The target is CoA transferase subunit A: MYTMIQAGSMGVPFTSTLGYAGTDILERRPDDFKIIENPFDSQERTVVAKAMNPDVAIFHGLKGDRLGNVLVQKHGEELLLAQASRRVIVTVEEIVNSVDFEDSDGWFIPAIHVSAVVHAPLGAHPTGVPGLYDADEDRINEYVKASGTDESFGKYLNRYVFEVGSHQQYLELVGLRPELEAVAR

The starting design is a 70-residue minibinder: GEEREIDIVVLFASPPFLLAIALILFIQRENFSLGSDLARRILREIAEAARRRQRFGGRYLARVRVRVRS

In silico complex, binder last:
């Protein structure tokens, strides 16, 4: 999927990759991957990945501003996903007056690629954000346990998602206070 | 309205809750026509995709396709 998003971000219909040659991916996902002859070397065949342009992309970042600029961790997937997608929703730990495009603590995503910036301190919970807060292992274990059946997962979603009216209510439900976590950063 | 498929991609550095909360807030602020019942179906599909692809400590992209009327 990374290669498909990369092609989508570049605006090309497909892109070549060497990482899937000789694998079962062509049998498992024939609509997304194909083998073609290299047009510049008739002795070479290459796997091509179909471009993907998502309707909605969702990820969590570090900072955002009211113009829609965001700063994310340096992983690369967020920027490519934002460039490939029609609508991009970014939750962020902190709203700032202006996101610095030269901030070395992360990668800058320009507002032109962002549809909504949502202030969600501790928003990666129950996982953590390196340098800010640790994973909540009890809540992760509860999620893993609940995921075992459709019934238990349905109850889990009702409690933590559908019966919760706001991010603040979610944090209160799991015993977290944003101001205490913000001080600890 | 016209029936269409919404193709959603989520980066699973974040758990299913963050995804659900962000999508609810997006629907509530950007598109009232989806309604609460449709939003619940979209969130269930995202959460089911996350459950099938769950990984801890890793980053991965998940694709979710949700059929809706617009």
């Amino acid at each position: 999927m990374y290669t498909m998003i990369q092609a989508g971000s570049m605006g090309v219909p497909f892109t070549s990759t060497l990482g899937y040659a000789g694998t079962d991916i062509l049998e498992r996902r024939p609509d997304d991957f194909k083998i073609i002859e290299n047009p510049f070397d008739s002795q070479e065949r290459t796997v091509v990945a179909k471009a993907m342009n998502p309707d909605v992309a969702i990820f969590h970042g570090l900072k955002g501003d009211r113009l829609g600029n965001v700063l994310v961790q340096k992983h690369g997937e967020e920027l490519l996903l934002a460039q490939a997608s029609r609508r991009v929703i970014v939750t962020v730990e902190e709203i700032v007056n202006s996101v610095d495009f030269e901030d070395s603590d992360g990668w800058f995503i320009p507002a032109i690629h962002v549809s909504a910036v949502v202030h969600a301190p501790l928003g990666a919970h129950p996982t953590g954000v390196p340098g800010l807060y640790d994973a909540d292992e009890d809540r992760i274990n509860e999620y893993v346990k609940a995921s075992g059946t459709d019934e238990s997962f349905g109850k889990y979603l009702n409690r933590y998602v559908f019966e919760v009216g706001s991010h603040q209510q979610y944090l209160e439900l799991v015993g977290l206070r944003p101001e205490l976590e913000a001080v600890a950063r | 309205g016209e029936e269409r498929e919404i193709d959603i991609v989520v980066l699973f550095a974040s758990p299913p809750f963050l995804l659900a909360i962000a999508l609810i807030l997006f629907i509530q602020r950007e598109n009232f026509s989806l309604g609460s019942d449709l939003a619940r179906r979209i969130l269930r599909e995202i959460a089911e995709a996350a459950r099938r692809r769950q990984r801890f400590g890793g980053r991965y992209l998940a694709r979710v396709r949700v059929r809706v009327r617009s």

The site combines a strand edge with a largely hydrophobic surface. Strand 1 of the binder pairs with target residues D55, V56 and I58 through backbone hydrogen bonds. Binder helix 1 lies against the target's G123 to T127 loop and nearby aromatic rings, while helix 2 meets the target's F153, F162 and acidic D150.

All structures and outcomes here are computed, with each verdict drawn from a predicted interface and none from an experiment. Each variant is built on and compared with the incumbent, the best design so far. Residues belong to the binder unless marked as the target's.

V9P+A47G is predicted to bind far more weakly than the starting design. V9 hydrogen-bonds to the backbone of target V56 and I58, and A47 in helix 2 rests on target F153. The variant cannot be placed reliably, so its contacts are unknown. Proline lacks the amide hydrogen needed for strand pairing and glycine tends to loosen helices, making either swap a plausible cause.

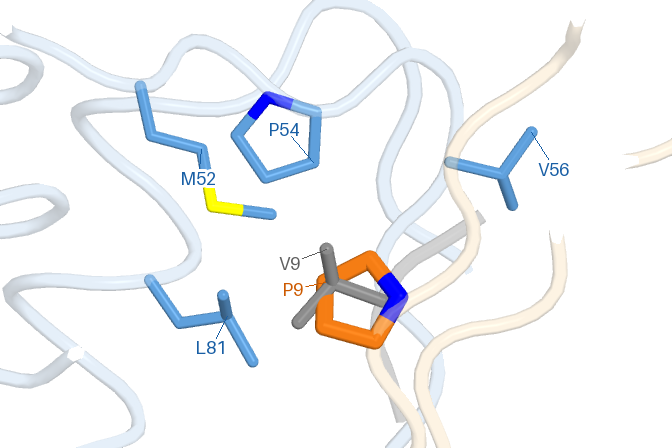
V9P near target P54, V56 and L81, with the old side chain gray, the new one orange and target residues blue. Each close-up shows one of several predicted models, with close polar atoms joined by dashes; some don't hold up in repeat predictions, and the text doesn't count them.

F56E+R59Y leaves predicted binding about unchanged, and the starting design stays. Both positions lie in a loop. E56 gives up the phenylalanine's packing against target I140, Y143 and V144, while Y59 trades salt bridges with target E77 and E78 for a glancing touch on target Q73. These loop contacts appear dispensable.

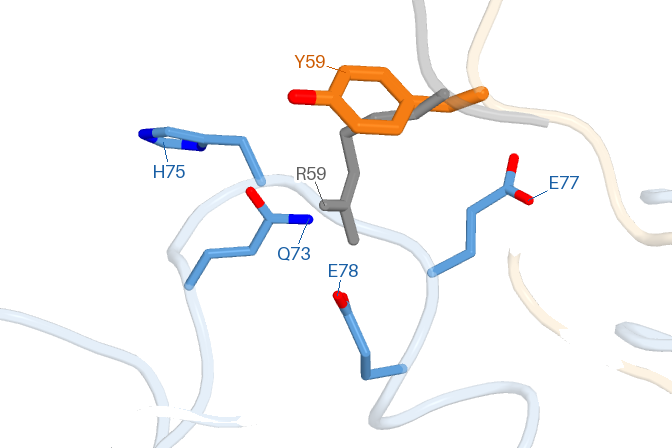
R59Y beside target Q73, E77 and E78.

I8V+F56L performs on a par with the incumbent in silico and is not kept. In strand 1, valine meets target V56 just as isoleucine does. L56 only grazes target I140, again suggesting that an aromatic ring at 56 adds little.

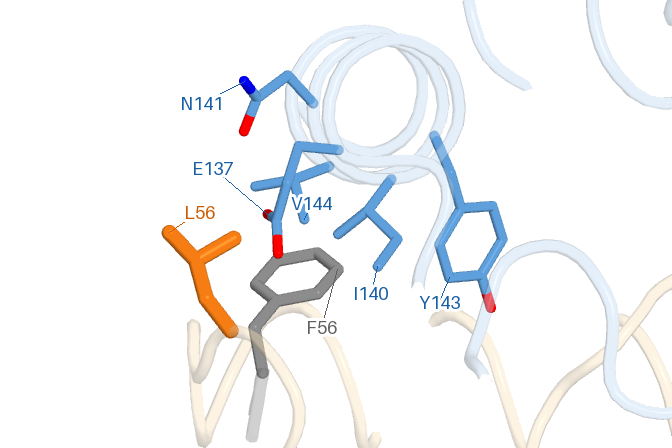
F56L near target I140, Y143 and V144.

L23R+F56T is predicted to boost binding greatly and becomes the incumbent. In helix 1, L23 lies against target I58, whereas R23 reaches target V161 and Y170 and hydrogen-bonds to the backbone of target H125. Arginine plausibly suits this spot because its long stem can pack while its tip donates hydrogen bonds. T56 makes no lasting contact. The binder also shifts, giving much of helix 1 new neighbours, and the gain cannot be assigned to either swap alone.

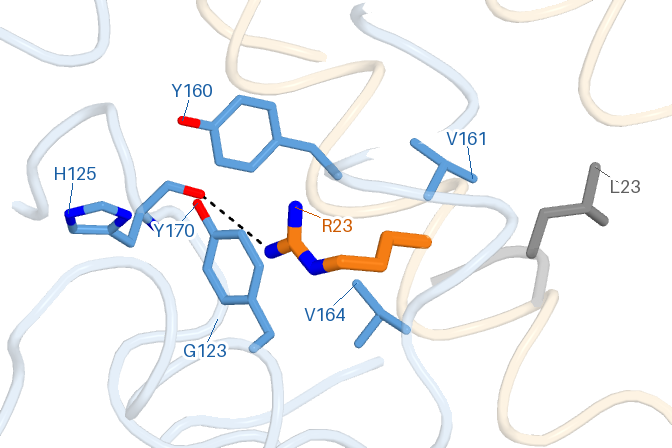
L23R among target H125, V161 and Y170, with the old binder laid onto the new pose.

I24P+R40Y underperforms the new incumbent in silico. I24 nestles against target A120, G123 and H167, but proline only brushes target V118. In helix 2, Y40 keeps little of the arginine's contact with target F162. The binder moves and R23 loses its hydrogen bond, perhaps because proline distorts the middle of helix 1.

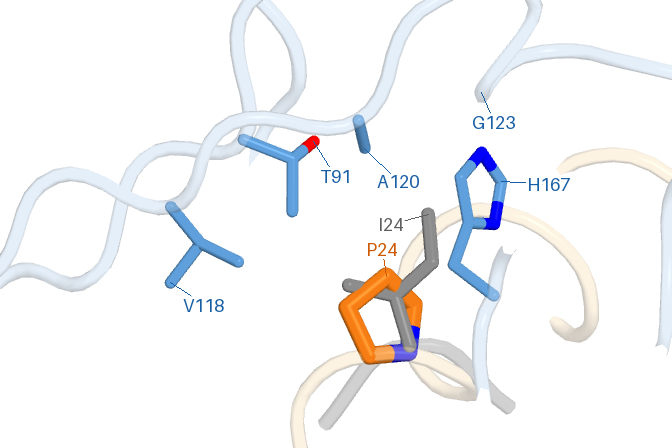
I24P near target V118, A120, G123 and H167.

With L19V+L61M, the design is predicted to bind more tightly, and both swaps carry forward. L19 in helix 1 touches target Y143, F153 and L157, of which valine here retains only the first. In strand 2, M61 keeps target M1 and exchanges target Y2 for E77. Flexible methionine may fit better, but the contacts do not clearly explain the gain.

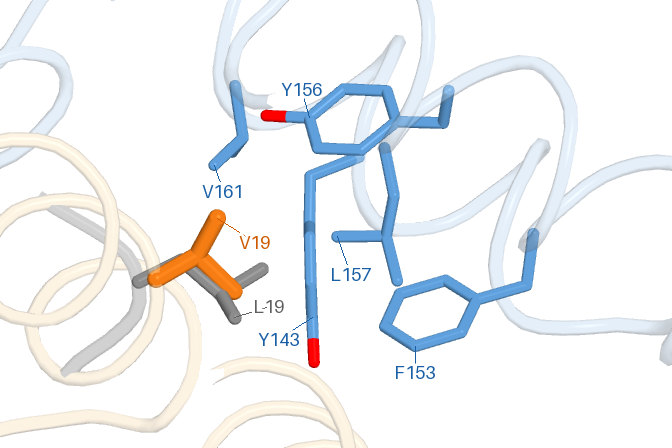
L19V facing target Y143, F153 and L157.

V9Q+A20V is predicted to diminish binding sharply. Q9 preserves the strand pairing and adds target M52, yet sets a polar amide against the target's nonpolar P54 and L81. In helix 1, the larger V20 meets target G123 in place of A124, and R23 loses its hydrogen bond. Poorly satisfied polarity, crowding against the target loop, or both could be responsible.

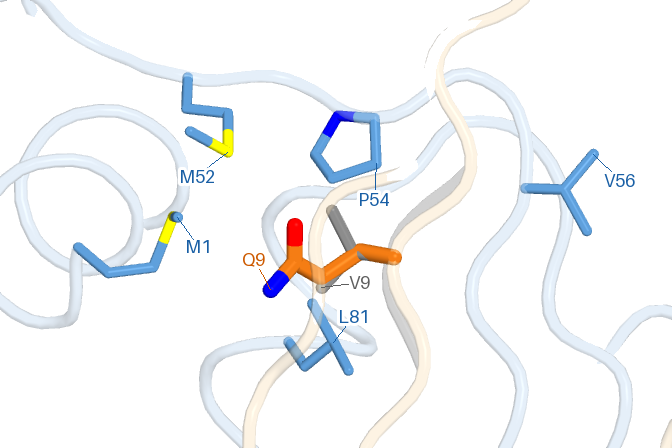
V9Q among target M52, P54, V56 and L81.

I21L+G57R makes no appreciable difference in silico, so the incumbent stands. Position 21 in helix 1 moves its contact along the target strand from I58 to H60, apparently an even trade. Neither glycine nor arginine at loop position 57 engages the target consistently.

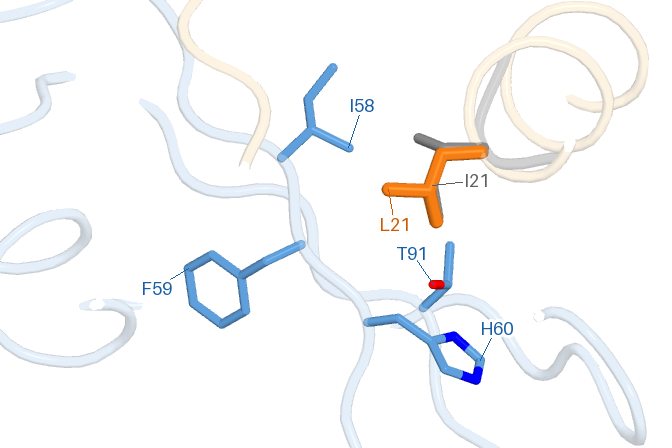
I21L alongside target I58 and H60.

Weaker binding is predicted for P16V+F26M. Near the start of helix 1, P16 touches target T127 and Y143, while valine touches target P126 and Y143. Farther along, F26 spans target V161 and F162, but methionine reaches only the latter. The cost may lie in losing proline's rigidity or the broad face of the aromatic ring.

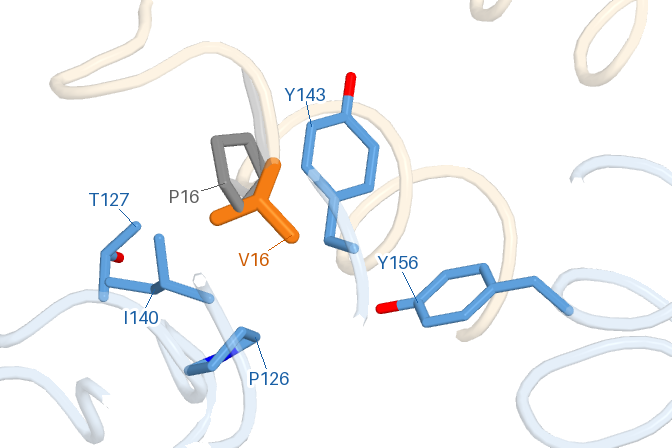
P16V near target P126, T127 and Y143.

P16F+R63L underperforms by a wide margin in silico. F16 keeps the proline's partners and adds target I140 and V144, while L63 in strand 2 still lies against target M1 and M52. Neighbouring P15, however, loses target Y143. One reading is that the bulky ring unseats the start of the helix. Extra contacts alone do not ensure a better fit.

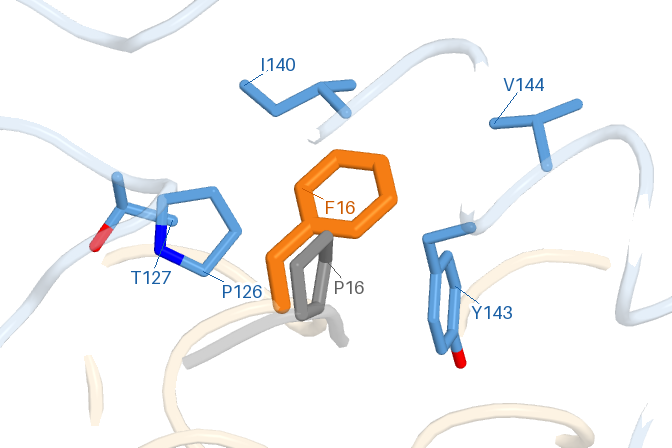
P16F among target T127, I140, Y143 and V144.

R23Q+R51S is predicted to bind much more weakly. Q23 stays against target V161 and Y170, but its hydrogen bond moves from the backbone of target H125 to that of Y160. In helix 2, S51 still touches target F153 but lacks the arginine's salt bridge to target D150 and its bond to the backbone of target S147. Both shorter, neutral side chains forfeit polar interactions, and either loss could matter.

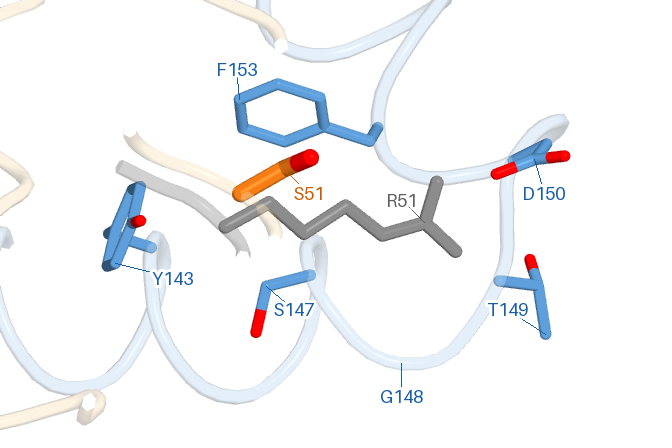
R51S beside target S147, D150 and F153.

Q28W+R63E is predicted to diminish binding. Position 28 in helix 1 remains on target V118, and position 63 remains on target M1 and M52, so the contacts offer no clear reason. Tryptophan's bulk and the reversed charge at 63 are both candidates.

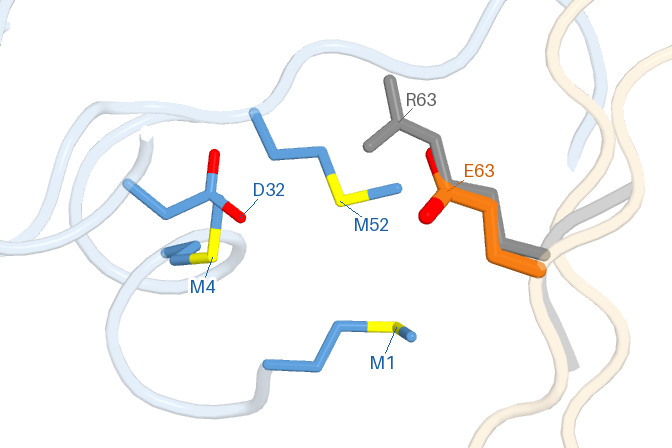
R63E near target M1, D32 and M52.

In silico, P15F+R51E heavily underperforms the incumbent. F15 meets target Y143, as proline does at the head of helix 1. E51 keeps target F153 but loses the bond to target S147 and puts a negative charge beside target D150. Turning attraction into repulsion is a plausible penalty, although the lost proline may also contribute.

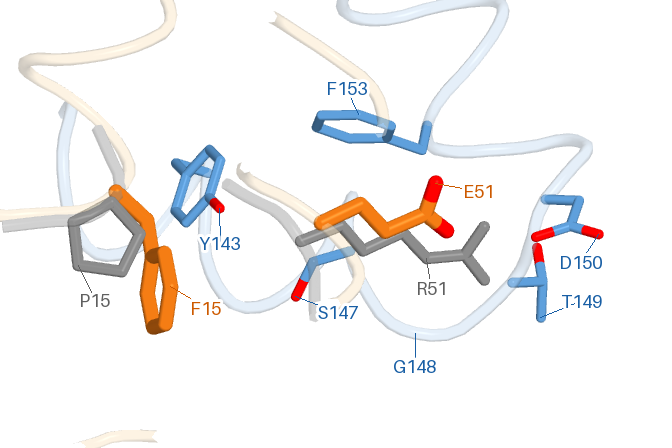
The R51E+P15F swaps, with target Y143, S147, D150 and F153.

I6V+A47K is predicted to bind about as tightly as the incumbent and is set aside. In strand 1, V6 makes fuller contact with target D55 than isoleucine does. K47 keeps target F153 and loses target L157, which L43 picks up. R51 loses its bond to target S147 and its packing against target F153 but retains the salt bridge, hinting that the charge pair is its more valuable interaction.

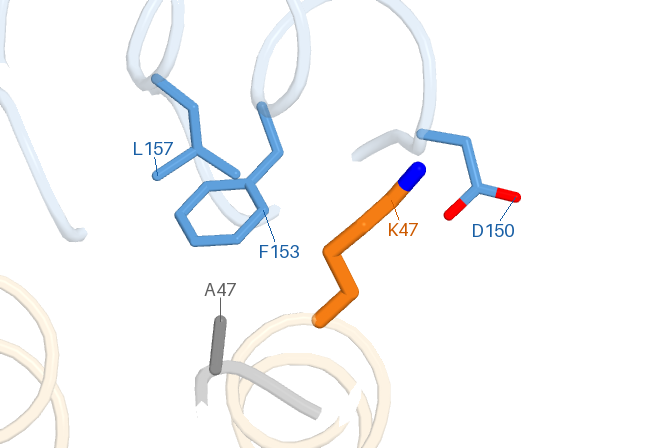
A47K near target D150, F153 and L157, with the old binder laid onto the new pose.

I27Q+L43A outperforms the incumbent in silico and replaces it. I27 in helix 1 simply rests against target S166 and H167, whereas glutamine keeps that contact and hydrogen-bonds to the backbone of both. In helix 2, the smaller A43 still reaches target F162. An amide seems well matched to this accessible stretch of backbone, though the two swaps are not tested separately.

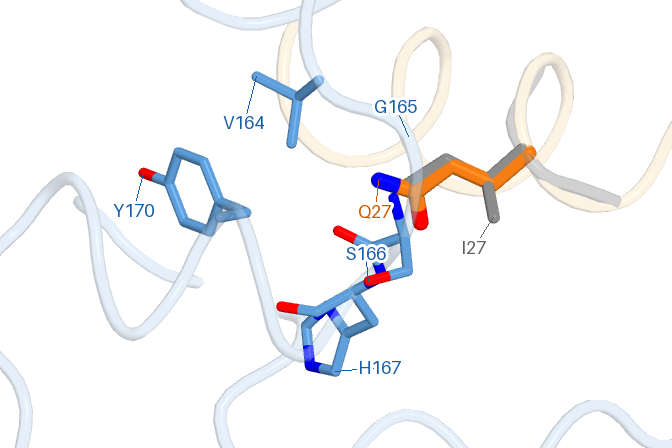
I27Q beside target S166, H167 and Y170.

Much weaker binding is predicted for I8V+P15V. V8 retains target V56 and I58, and V15 retains target Y143, so the contacts leave the drop unexplained. I8V is tolerated in an earlier pairing, which casts suspicion on losing proline's backbone constraint at the head of helix 1. That earlier variant predates the shift in pose, however, so the inference is tentative.

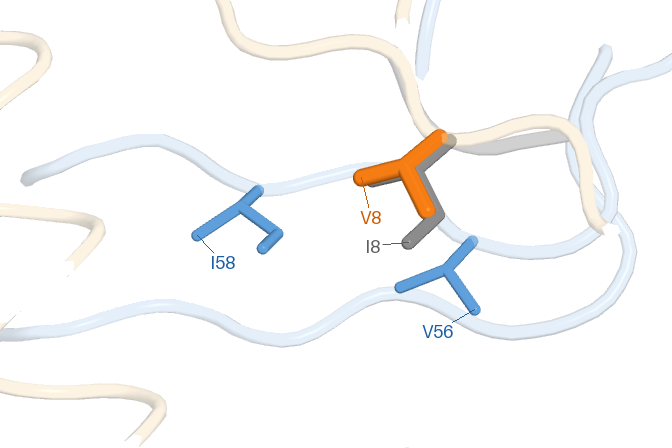
I8V against target V56 and I58.

Q28E+G57R has essentially no effect on predicted binding and is not adopted. E28 keeps target V118 and adds packing and a backbone hydrogen bond at target H167, while R57 again finds no steady partner. R23 switches its hydrogen bond from target H125 to H167, and Q27 trades its bond to target S166 for one to target Y160. The polar network seems to rearrange without net benefit.

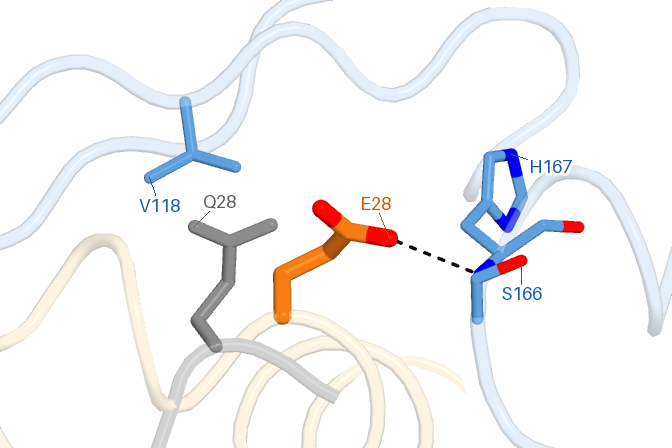
Q28E near target V118, S166 and H167.

The best design overall carries L19V+L23R+I27Q+L43A+F56T+L61M. Its interface is modelled with confidence, and it is predicted to bind far more tightly than the starting design.

Its sequence is: GEEREIDIVVLFASPPFLVAIARILFQQRENFSLGSDLARRIAREIAEAARRRQRTGGRYMARVRVRVRS

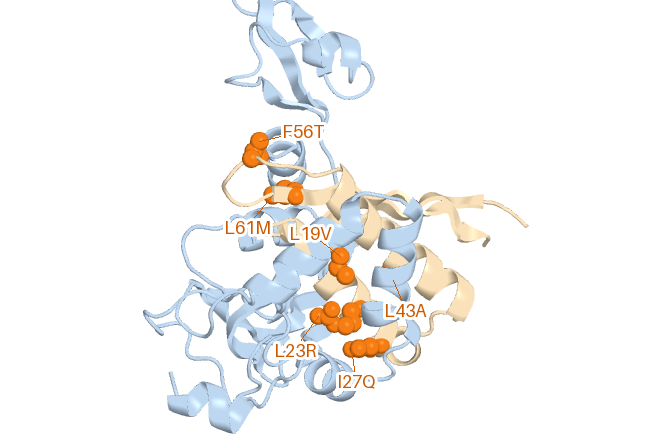
The final complex, with the target pale blue, the binder pale orange and side chains that differ from the start as orange spheres.

Against this target, the predictions favor a binder strand whose residues 7, 9 and 11 pair with the target backbone from D55 to I58, with nonpolar V9 facing target P54 and L81. Helix 1 does best with P15 and P16 at its start, compact V19 and A20, and hydrophobic I24 and F26. It also carries two hydrogen-bonding side chains that reach target backbone: R23 at target H125, and Q27 at target S166 and H167. On helix 2, the favored residue at 51 is a positively charged arginine opposite target D150. Alanine suffices at 43, methionine suits 61 in strand 2, and loop positions 56, 57 and 59 appear permissive.

Because every swap comes with a partner, these preferences remain inferences. The predictions argue against proline within the pairing strand or midway along helix 1, a polar side chain at 9, replacing either proline at the start of helix 1, and a short or acidic residue opposite target D150.